Substitutions in a minibinder against a Desulfurococcus SirA family protein

The target is a SirA family protein from Desulfurococcus.

Target sequence: MVIVVLQLDLTKAGGCSDNPLSRLISIIKEKENDEVEVTTTPEIIPQGLAQLLGNRYGYKVSVKTVENNRIIYVFKKS

Starting binder: NNSKEEIYRFISDLFEEGEYSFEDGEEAMEILFEFLEKIAPEEDVRILKNLFKEAVKKKDEKELNAVFIVAKYIILDYLEQQ

Predicted starting complex, target first:
């Protein structure tokens, strides 16, 4: 059995109707993915909010830093 | 359930304009936090309040909007449970 990891890059939002944070919340609220790896910035998702969302929707959240202005949050189903 | 409909209308009014000015945001957030304190864990409300204060201090509209979005989902989740 293969664990499915959804990779989501919120820094490349080119659509004018998408809210990156709302999109992430919808994905983790539905709980269809065992793991979601989110590339974003602290301005789009502050670390405190990422942790709040994980605790609220049943995910353990870990943090990886890629570059000065980018951060990766890893949401793993608890 | 009059209370549920009033809350939903209040939330819709708060988010109707899309973007929020910091002047308008302070009044809206005061009302919003008063309600959030009744329906959400104390820790979650404290996190949102601190982020709101930081967003205002830094004049960071993206962080302000993030706080509003998370608050919106907290209230929507509450309404779905009622």
């Amino acid at each position: 059995m293969v664990i499915v990891v959804l990779q989501l890059d919120l820094t490349k939002a080119g659509g004018c109707s998408d809210n990156p944070l709302s999109r992430l919340i919808s994905i983790i609220k539905e709980k269809e993915n065992d793991e979601v790896e989110v590339t974003t910035t602290p301005e789009i998702i502050p670390q405190g909010l990422a942790q709040l969302l994980g605790n609220r929707y049943g995910y353990k959240v870990s943090v990886k830093t890629v570059e000065n202005n980018r951060i990766i949050y890893v949401f793993k189903k608890s | 359930n009059n209370s549920k409909e009033e809350i939903y209308r209040f939330i819709s009014d708060l988010f109707e304009e899309g973007e929020y000015s910091f002047e308008d945001g302070e009044e809206a957030m005061e009302i919003l936090f008063e309600f959030l304190e009744k329906i959400a864990p104390e820790e979650d409300v404290r996190i949102l309040k601190n982020l709101f204060k930081e967003a205002v201090k830094k004049k960071d509209e993206k962080e302000l909007n993030a706080v509003f979005i998370v608050a919106k989902y907290i209230i929507l989740d509450y309404l779905e449970q009622q």

The structures and binding effects described here, however plausible, were computed and not measured.

1. I47T/L51N/I69T/Y73H was predicted to boost binding over the starting design. On binder helix 4, Ile69 had packed against target Asn19 and Leu21; Thr69 hydrogen-bonded to Asn19 while touching Leu21 and Ser22. His73 kept the tyrosine's contact with target Ile25 and turned packing on Ser22 into a hydrogen bond. On helix 3, Thr47 added target Gly48 to its Leu52 contact, and Asn51 kept Leu49 but lost Pro46. Binder Val70 also reached target Leu52, and binder Asp60 came close to the like-charged target Glu43. Matching polar side chains to polar partners probably helped, though no substitution was isolated. This design became the baseline.

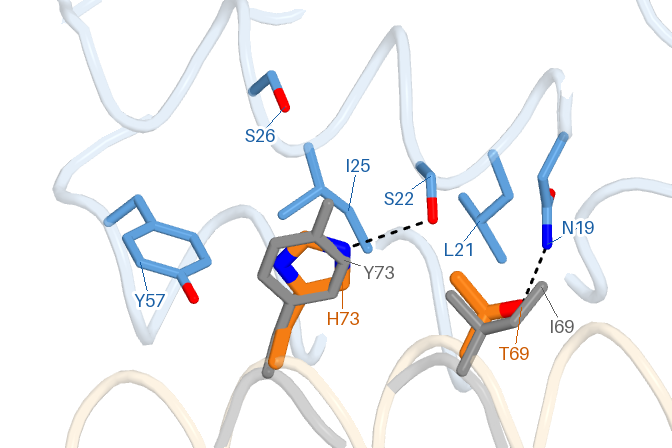
Y73H and I69T near target Asn19, Leu21, Ser22 and Ile25, with old side chains gray, new ones orange and target residues blue. Only one of the repeated predictions is pictured each time, with dashes for its possible hydrogen bonds; a bond that most other predictions lack is treated as absent in the text.

2. D60E/K62Q/A66L/V70G sharply diminished predicted binding, and no reliable complex emerged. Binder Val70 had rested on target Leu49, Leu52 and Leu53, a hydrophobic patch that glycine would leave uncovered while also weakening the helix. Leucine may have crowded target Pro46, where Ala66 had fitted. Both seem likelier causes than the milder changes at 60 and 62, beside target Glu43.

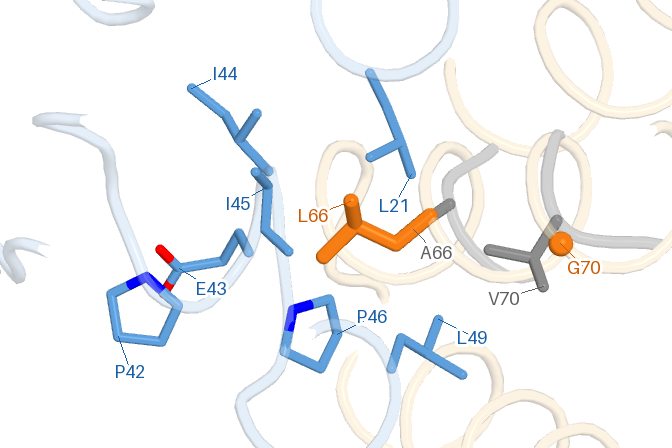
V70G and A66L laid onto the baseline pose, near target Pro46 and Leu49.

3. With L48Y/E63K/T69S/D77L, predicted binding fell far below the baseline. There was no dependable pose, so only the old contacts offer clues. Binder Asp77 had formed salt bridges with target Lys29 and Arg56 and a hydrogen bond with Tyr57, none of which leucine can make. Ser69 also lacked the threonine methyl, Tyr48 added bulk by the target's leucines, and Lys63 reversed a charge beside target Glu43 and Pro46.

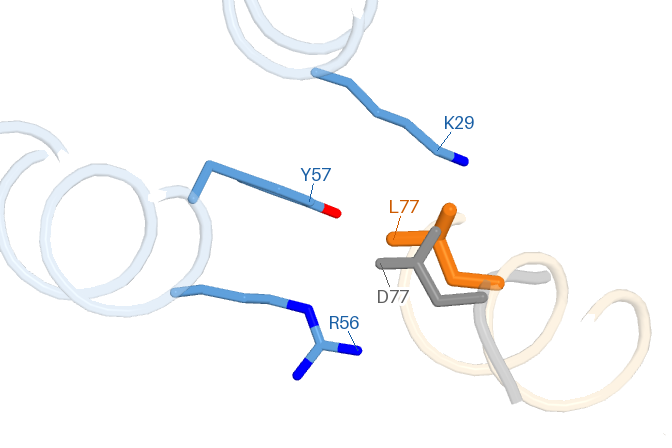
D77L placed on the baseline pose, with target Lys29, Arg56 and Tyr57.

4. T69Y/V70L/H73N/D77Q was also predicted to diminish binding greatly. All four positions lay on the contact face of helix 4, and the binder no longer docked convincingly. Tyrosine was perhaps too large for the space by target Asn19 and Leu21, and leucine may have fitted the hydrophobic patch differently from valine. Asn73 might not reach target Ser22, while neutral Gln77 could not preserve the salt bridges.

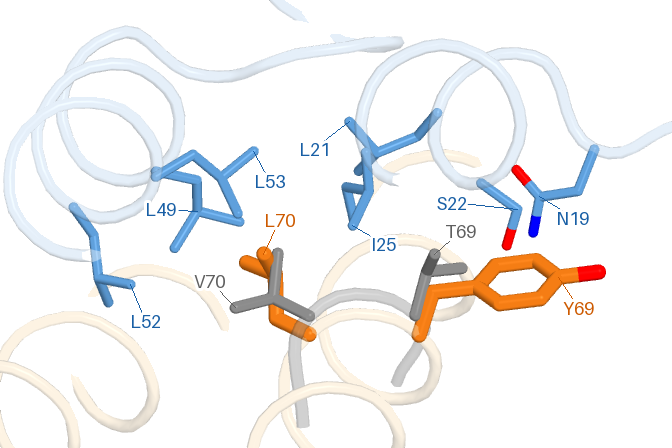
T69Y and V70L overlaid on the baseline pose, among target Asn19, Leu21, Leu49, Leu52 and Leu53.

5. A large predicted loss of binding followed D44A/K62R/E63V/A66I, leaving the binder's placement uncertain. Binder Ala66 and Glu63 had both touched target Pro46, and Glu63 had made a backbone hydrogen bond to target Glu43. Branched side chains at both positions may have prevented that close approach. The effects of trimming Asp44, on target Leu52, and enlarging Lys62, on Glu43, could not be separated out.

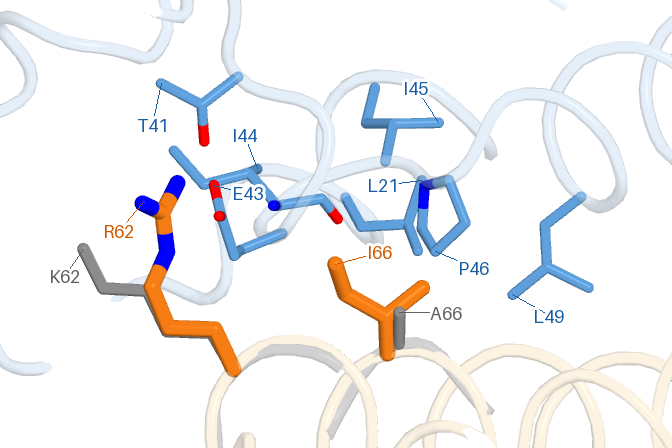
A66I and K62R set on the baseline pose, near target Glu43, Pro46 and Leu49.

6. E63P/N65R/A66G/D77Y was predicted to diminish binding severely, with no credible docking. Proline and glycine could both destabilize helix 4 where it met target Glu43 and Pro46. Tyr77 removed the charge that had paired with target Lys29 and Arg56, and Arg65 added bulk where asparagine had only grazed target Asn19.

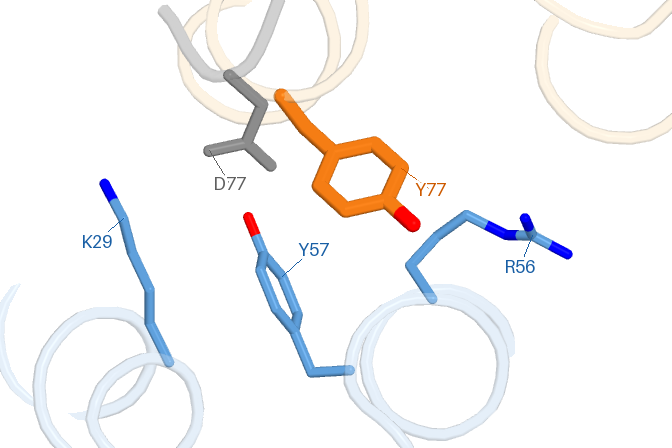
D77Y beside target Lys29, Arg56 and Tyr57.

7. S3N/D44E/T47I/E80K left predicted binding about unchanged. The longer binder Glu44 kept its contact with target Leu52 and reached Arg56 to form a salt bridge, while Lys80 gave up the glutamate's salt bridge with target Lys29. Gain and loss may have cancelled. Ile47 touched target Gly48 and Leu52 just as threonine had, and position 3 stayed off the interface. The baseline was retained.

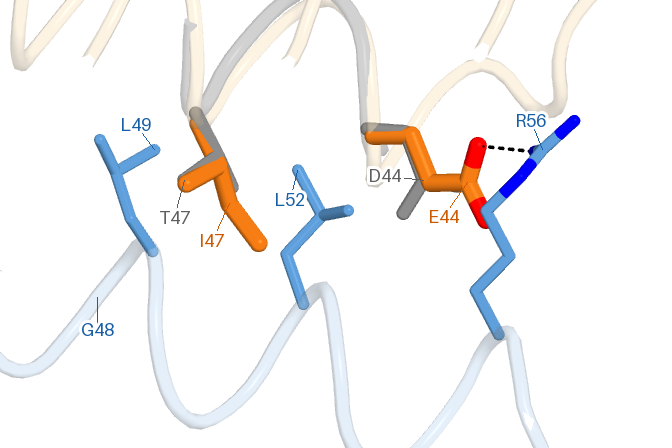
T47I and D44E with target Gly48, Leu49, Leu52 and Arg56.

8. For T47L/N65V/V70M/E80K, the prediction was much diminished binding and no settled pose. Lys80 had just been tolerated, as had a hydrophobic residue at 47, albeit in different company. That shifted suspicion to Met70, long and flexible where compact valine had met the target's leucines, or to Val65, a poor helix former near target Asn19.

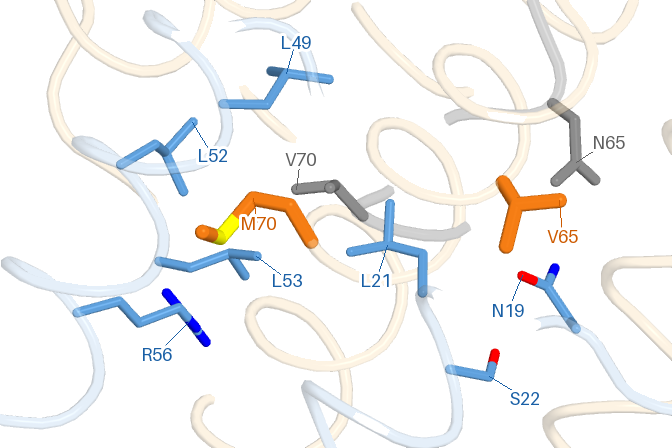
V70M and N65V laid onto the baseline pose, near target Asn19, Leu49, Leu52 and Leu53.

9. D44E/D60S was predicted to boost binding. Binder Glu44 again added packing and a salt bridge with target Arg56 while staying on Leu52. In the loop before helix 4, Asp60 had pressed against target Glu43, whereas neutral Ser60 only brushed it, presumably easing the repulsion. Both changes made electrostatic sense, but neither was tested alone. They were carried forward in the new baseline.

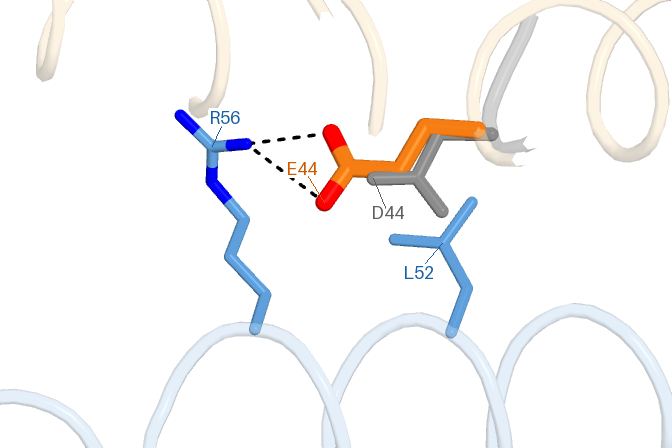
D44E beside target Leu52 and Arg56.

10. P41W/I74D diminished predicted binding. Binder Asp74 kept the isoleucine's contact with target Arg56 and even added a salt bridge, but Glu44 lost its packing on that arginine. Thr47 left target Gly48, and binder Glu63 gained contact with Pro46. Trp41 made no lasting contact where proline had skimmed Arg56. Another carboxylate may have been costly near an arginine already paired with Glu44 and Asp77, or losing the loop proline may have shifted helix 3.

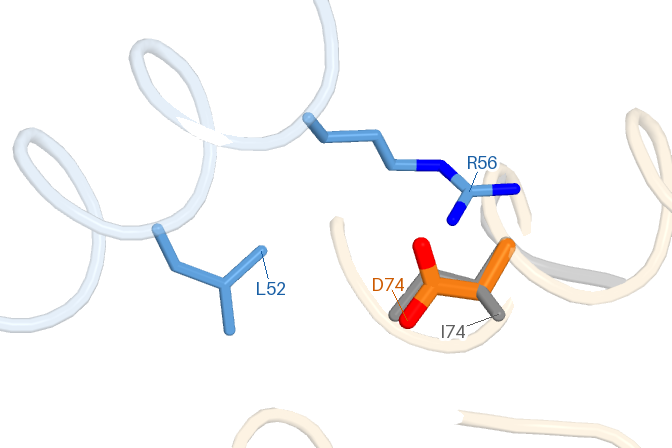
I74D with target Leu52 and Arg56.

11. L48M/V67P/T69I/E80S was predicted to diminish binding drastically, and no trustworthy complex was found. Binder Val67 had scarcely touched target Leu49, but a proline within helix 4 would probably distort the main binding surface. Ile69 gave up the hydrogen bond to target Asn19, although the starting design had docked with that residue. Met48 on target Leu52 and Ser80 near Lys29 looked gentler.

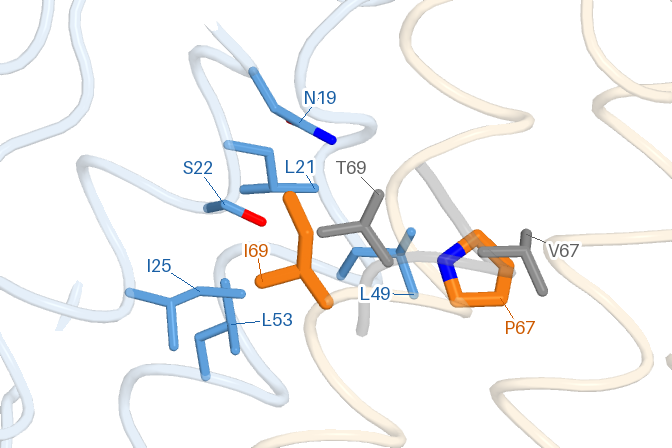
T69I and V67P placed on the baseline pose, near target Asn19, Leu21, Ser22 and Leu49.

12. Y8R/K62A made no appreciable difference to predicted binding and was not kept. Position 8, on helix 1, stayed clear of the target. Binder Ala62 still touched target Glu43, suggesting that the lysine's length and charge had contributed little despite the acidic neighbor.

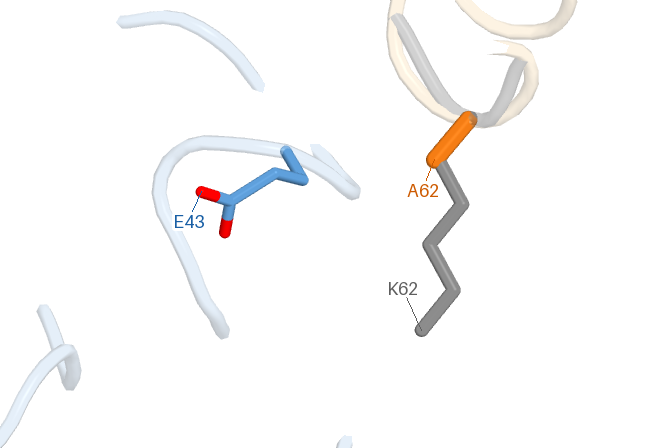
K62A next to target Glu43.

13. E44K/N51F/V70T/I74V caused a steep drop in predicted binding, with no well-defined pose. Lys44 put a positive charge where glutamate had paired with target Arg56, and Val74 shortened another side chain touching that arginine. Thr70 kept valine's shape but brought a hydroxyl to the target's leucine patch, while Phe51 added a ring by target Leu49. Charge repulsion and a buried polar group were plausible causes.

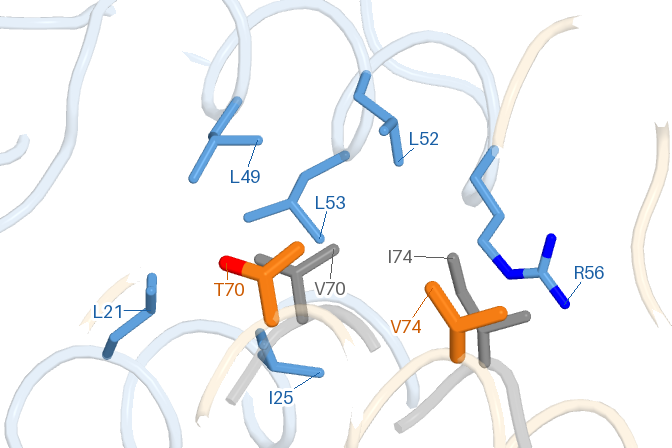
V70T and I74V overlaid on the baseline pose, with target Leu49, Leu52, Leu53 and Arg56.

14. Predicted binding held roughly steady with F15L/E16K. Both positions lay on binder helix 1 and made no sustained target contact before or after, which probably explains why even a charge reversal mattered so little. The baseline stood.

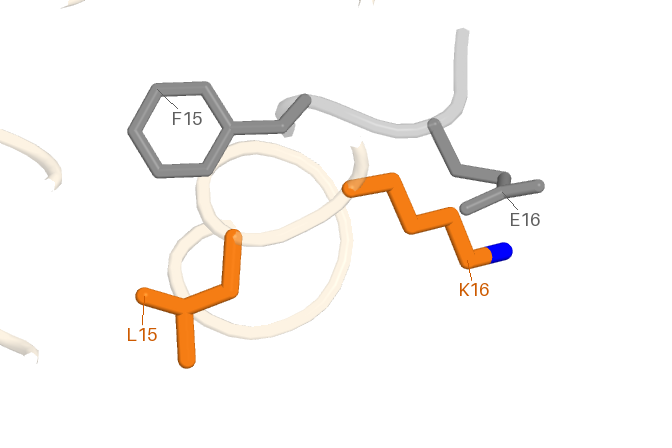
F15L and E16K, with the old binder laid onto the new pose and no target residue close enough to draw.

15. E44K/L48K/I74V/E80Q was predicted to diminish binding heavily, and the model could not place the binder with confidence. Lys44 again faced target Arg56, and Lys48 replaced a hydrophobic contact on target Leu52 with another positive charge. Gln80 altered only a marginal contact with target Lys29. Because E44K and I74V had also appeared together in design 13, their effects remained entangled.

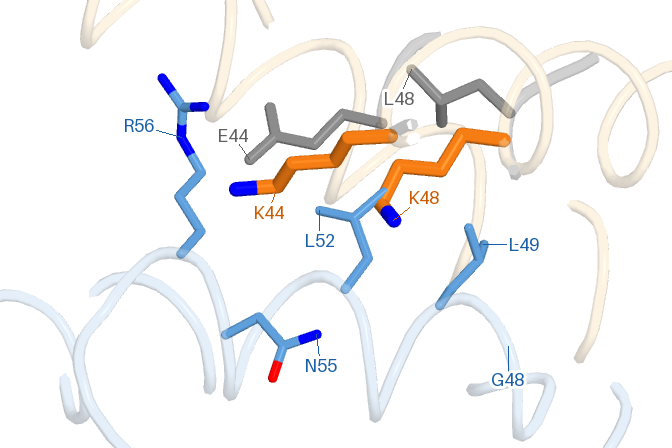
E44K and L48K set on the baseline pose, near target Leu49, Leu52 and Arg56.

16. With L48F/E80D, binding was predicted to diminish. Binder Phe48 touched target Leu49 as well as Leu52, but Val70 lost its own contact with Leu52, so the ring may have gained packing at the expense of helix 4. The shorter Asp80 also lost the glutamate's faint contact with target Lys29.

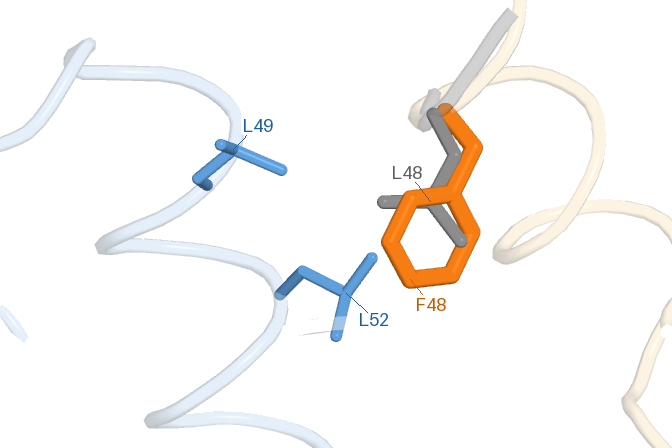
L48F against target Leu49 and Leu52.

17. L48R/E63D/V70Y/H73L greatly diminished predicted binding and yielded no convincing complex. Arg48 brought charge to target Leu52, Tyr70 probably overfilled the space on the leucine patch, and Leu73 could not make the histidine's hydrogen bond to target Ser22. Asp63 retained the negative charge that by then lay close to target Glu43.

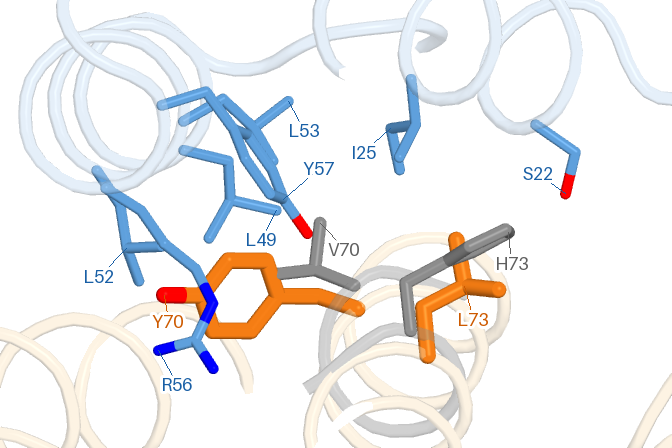
H73L and V70Y laid onto the baseline pose, among target Ser22, Ile25, Leu49, Leu52 and Leu53.

18. E19G/F68L had little effect on predicted binding and was not adopted. Neither the binder's loop position 19 nor position 68 on helix 4 made steady contact with the target in either design. Even the main binding helix thus seemed to tolerate change away from its contact face.

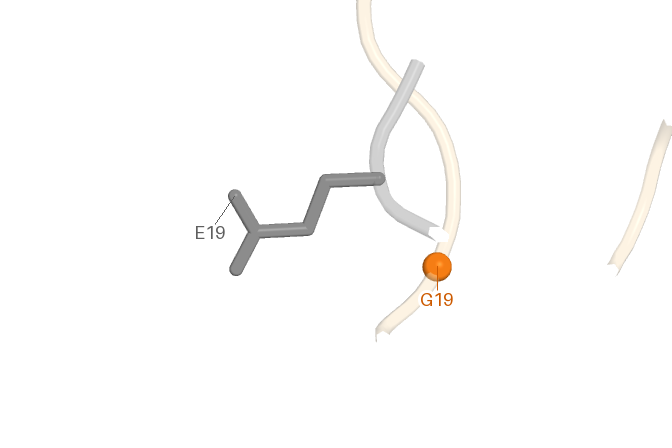
E19G in the binder, with no target residue near enough to be drawn.

The best overall was design 9, which carried D44E/I47T/L51N/D60S/I69T/Y73H relative to the start. It had a confidently modelled interface and was predicted to bind better than the starting design.

Final binder: NNSKEEIYRFISDLFEEGEYSFEDGEEAMEILFEFLEKIAPEEEVRTLKNNFKEAVKKKSEKELNAVFTVAKHIILDYLEQQ

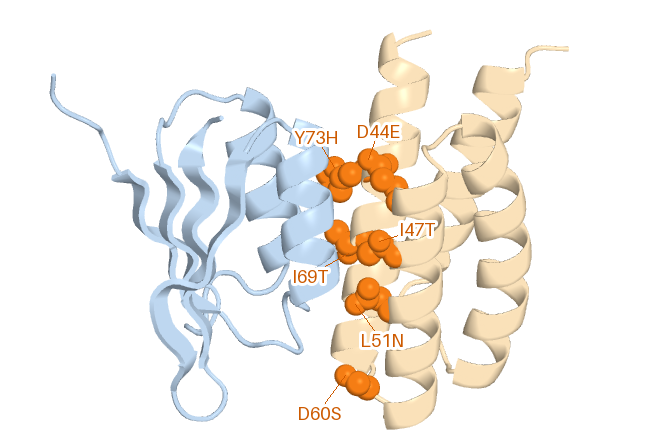
The whole final complex, with the target pale blue, the binder pale orange and side chains that differ from the start shown as orange spheres.

The predictions favor a binder whose helices 3 and 4 cover the target's Leu49, Leu52 and Leu53 with modestly sized side chains: valine at 70 and leucine at 48, with Thr47 and Asn51 at the edge and a small alanine at 66 near target Pro46. Beside that patch, they favor Thr69 and His73, which hydrogen-bond to target Asn19 and Ser22 while packing on Leu21 and Ile25. The target's basic side is best met by Asp77, which engages Lys29, Arg56 and Tyr57, and by Glu44 on Arg56, with hydrophobic Ile74 alongside. A neutral residue at 60 appears to suit target Glu43.

The predictions argue against bulky or charged residues on the leucine patch, a positive charge at 44, loss of the carboxylate at 77, an extra one at 74, and proline or glycine along the contact face of helix 4. Every design that replaced Val70 or Asp77 fared far worse, but each carried other substitutions too, so these position-by-position preferences remain inferences.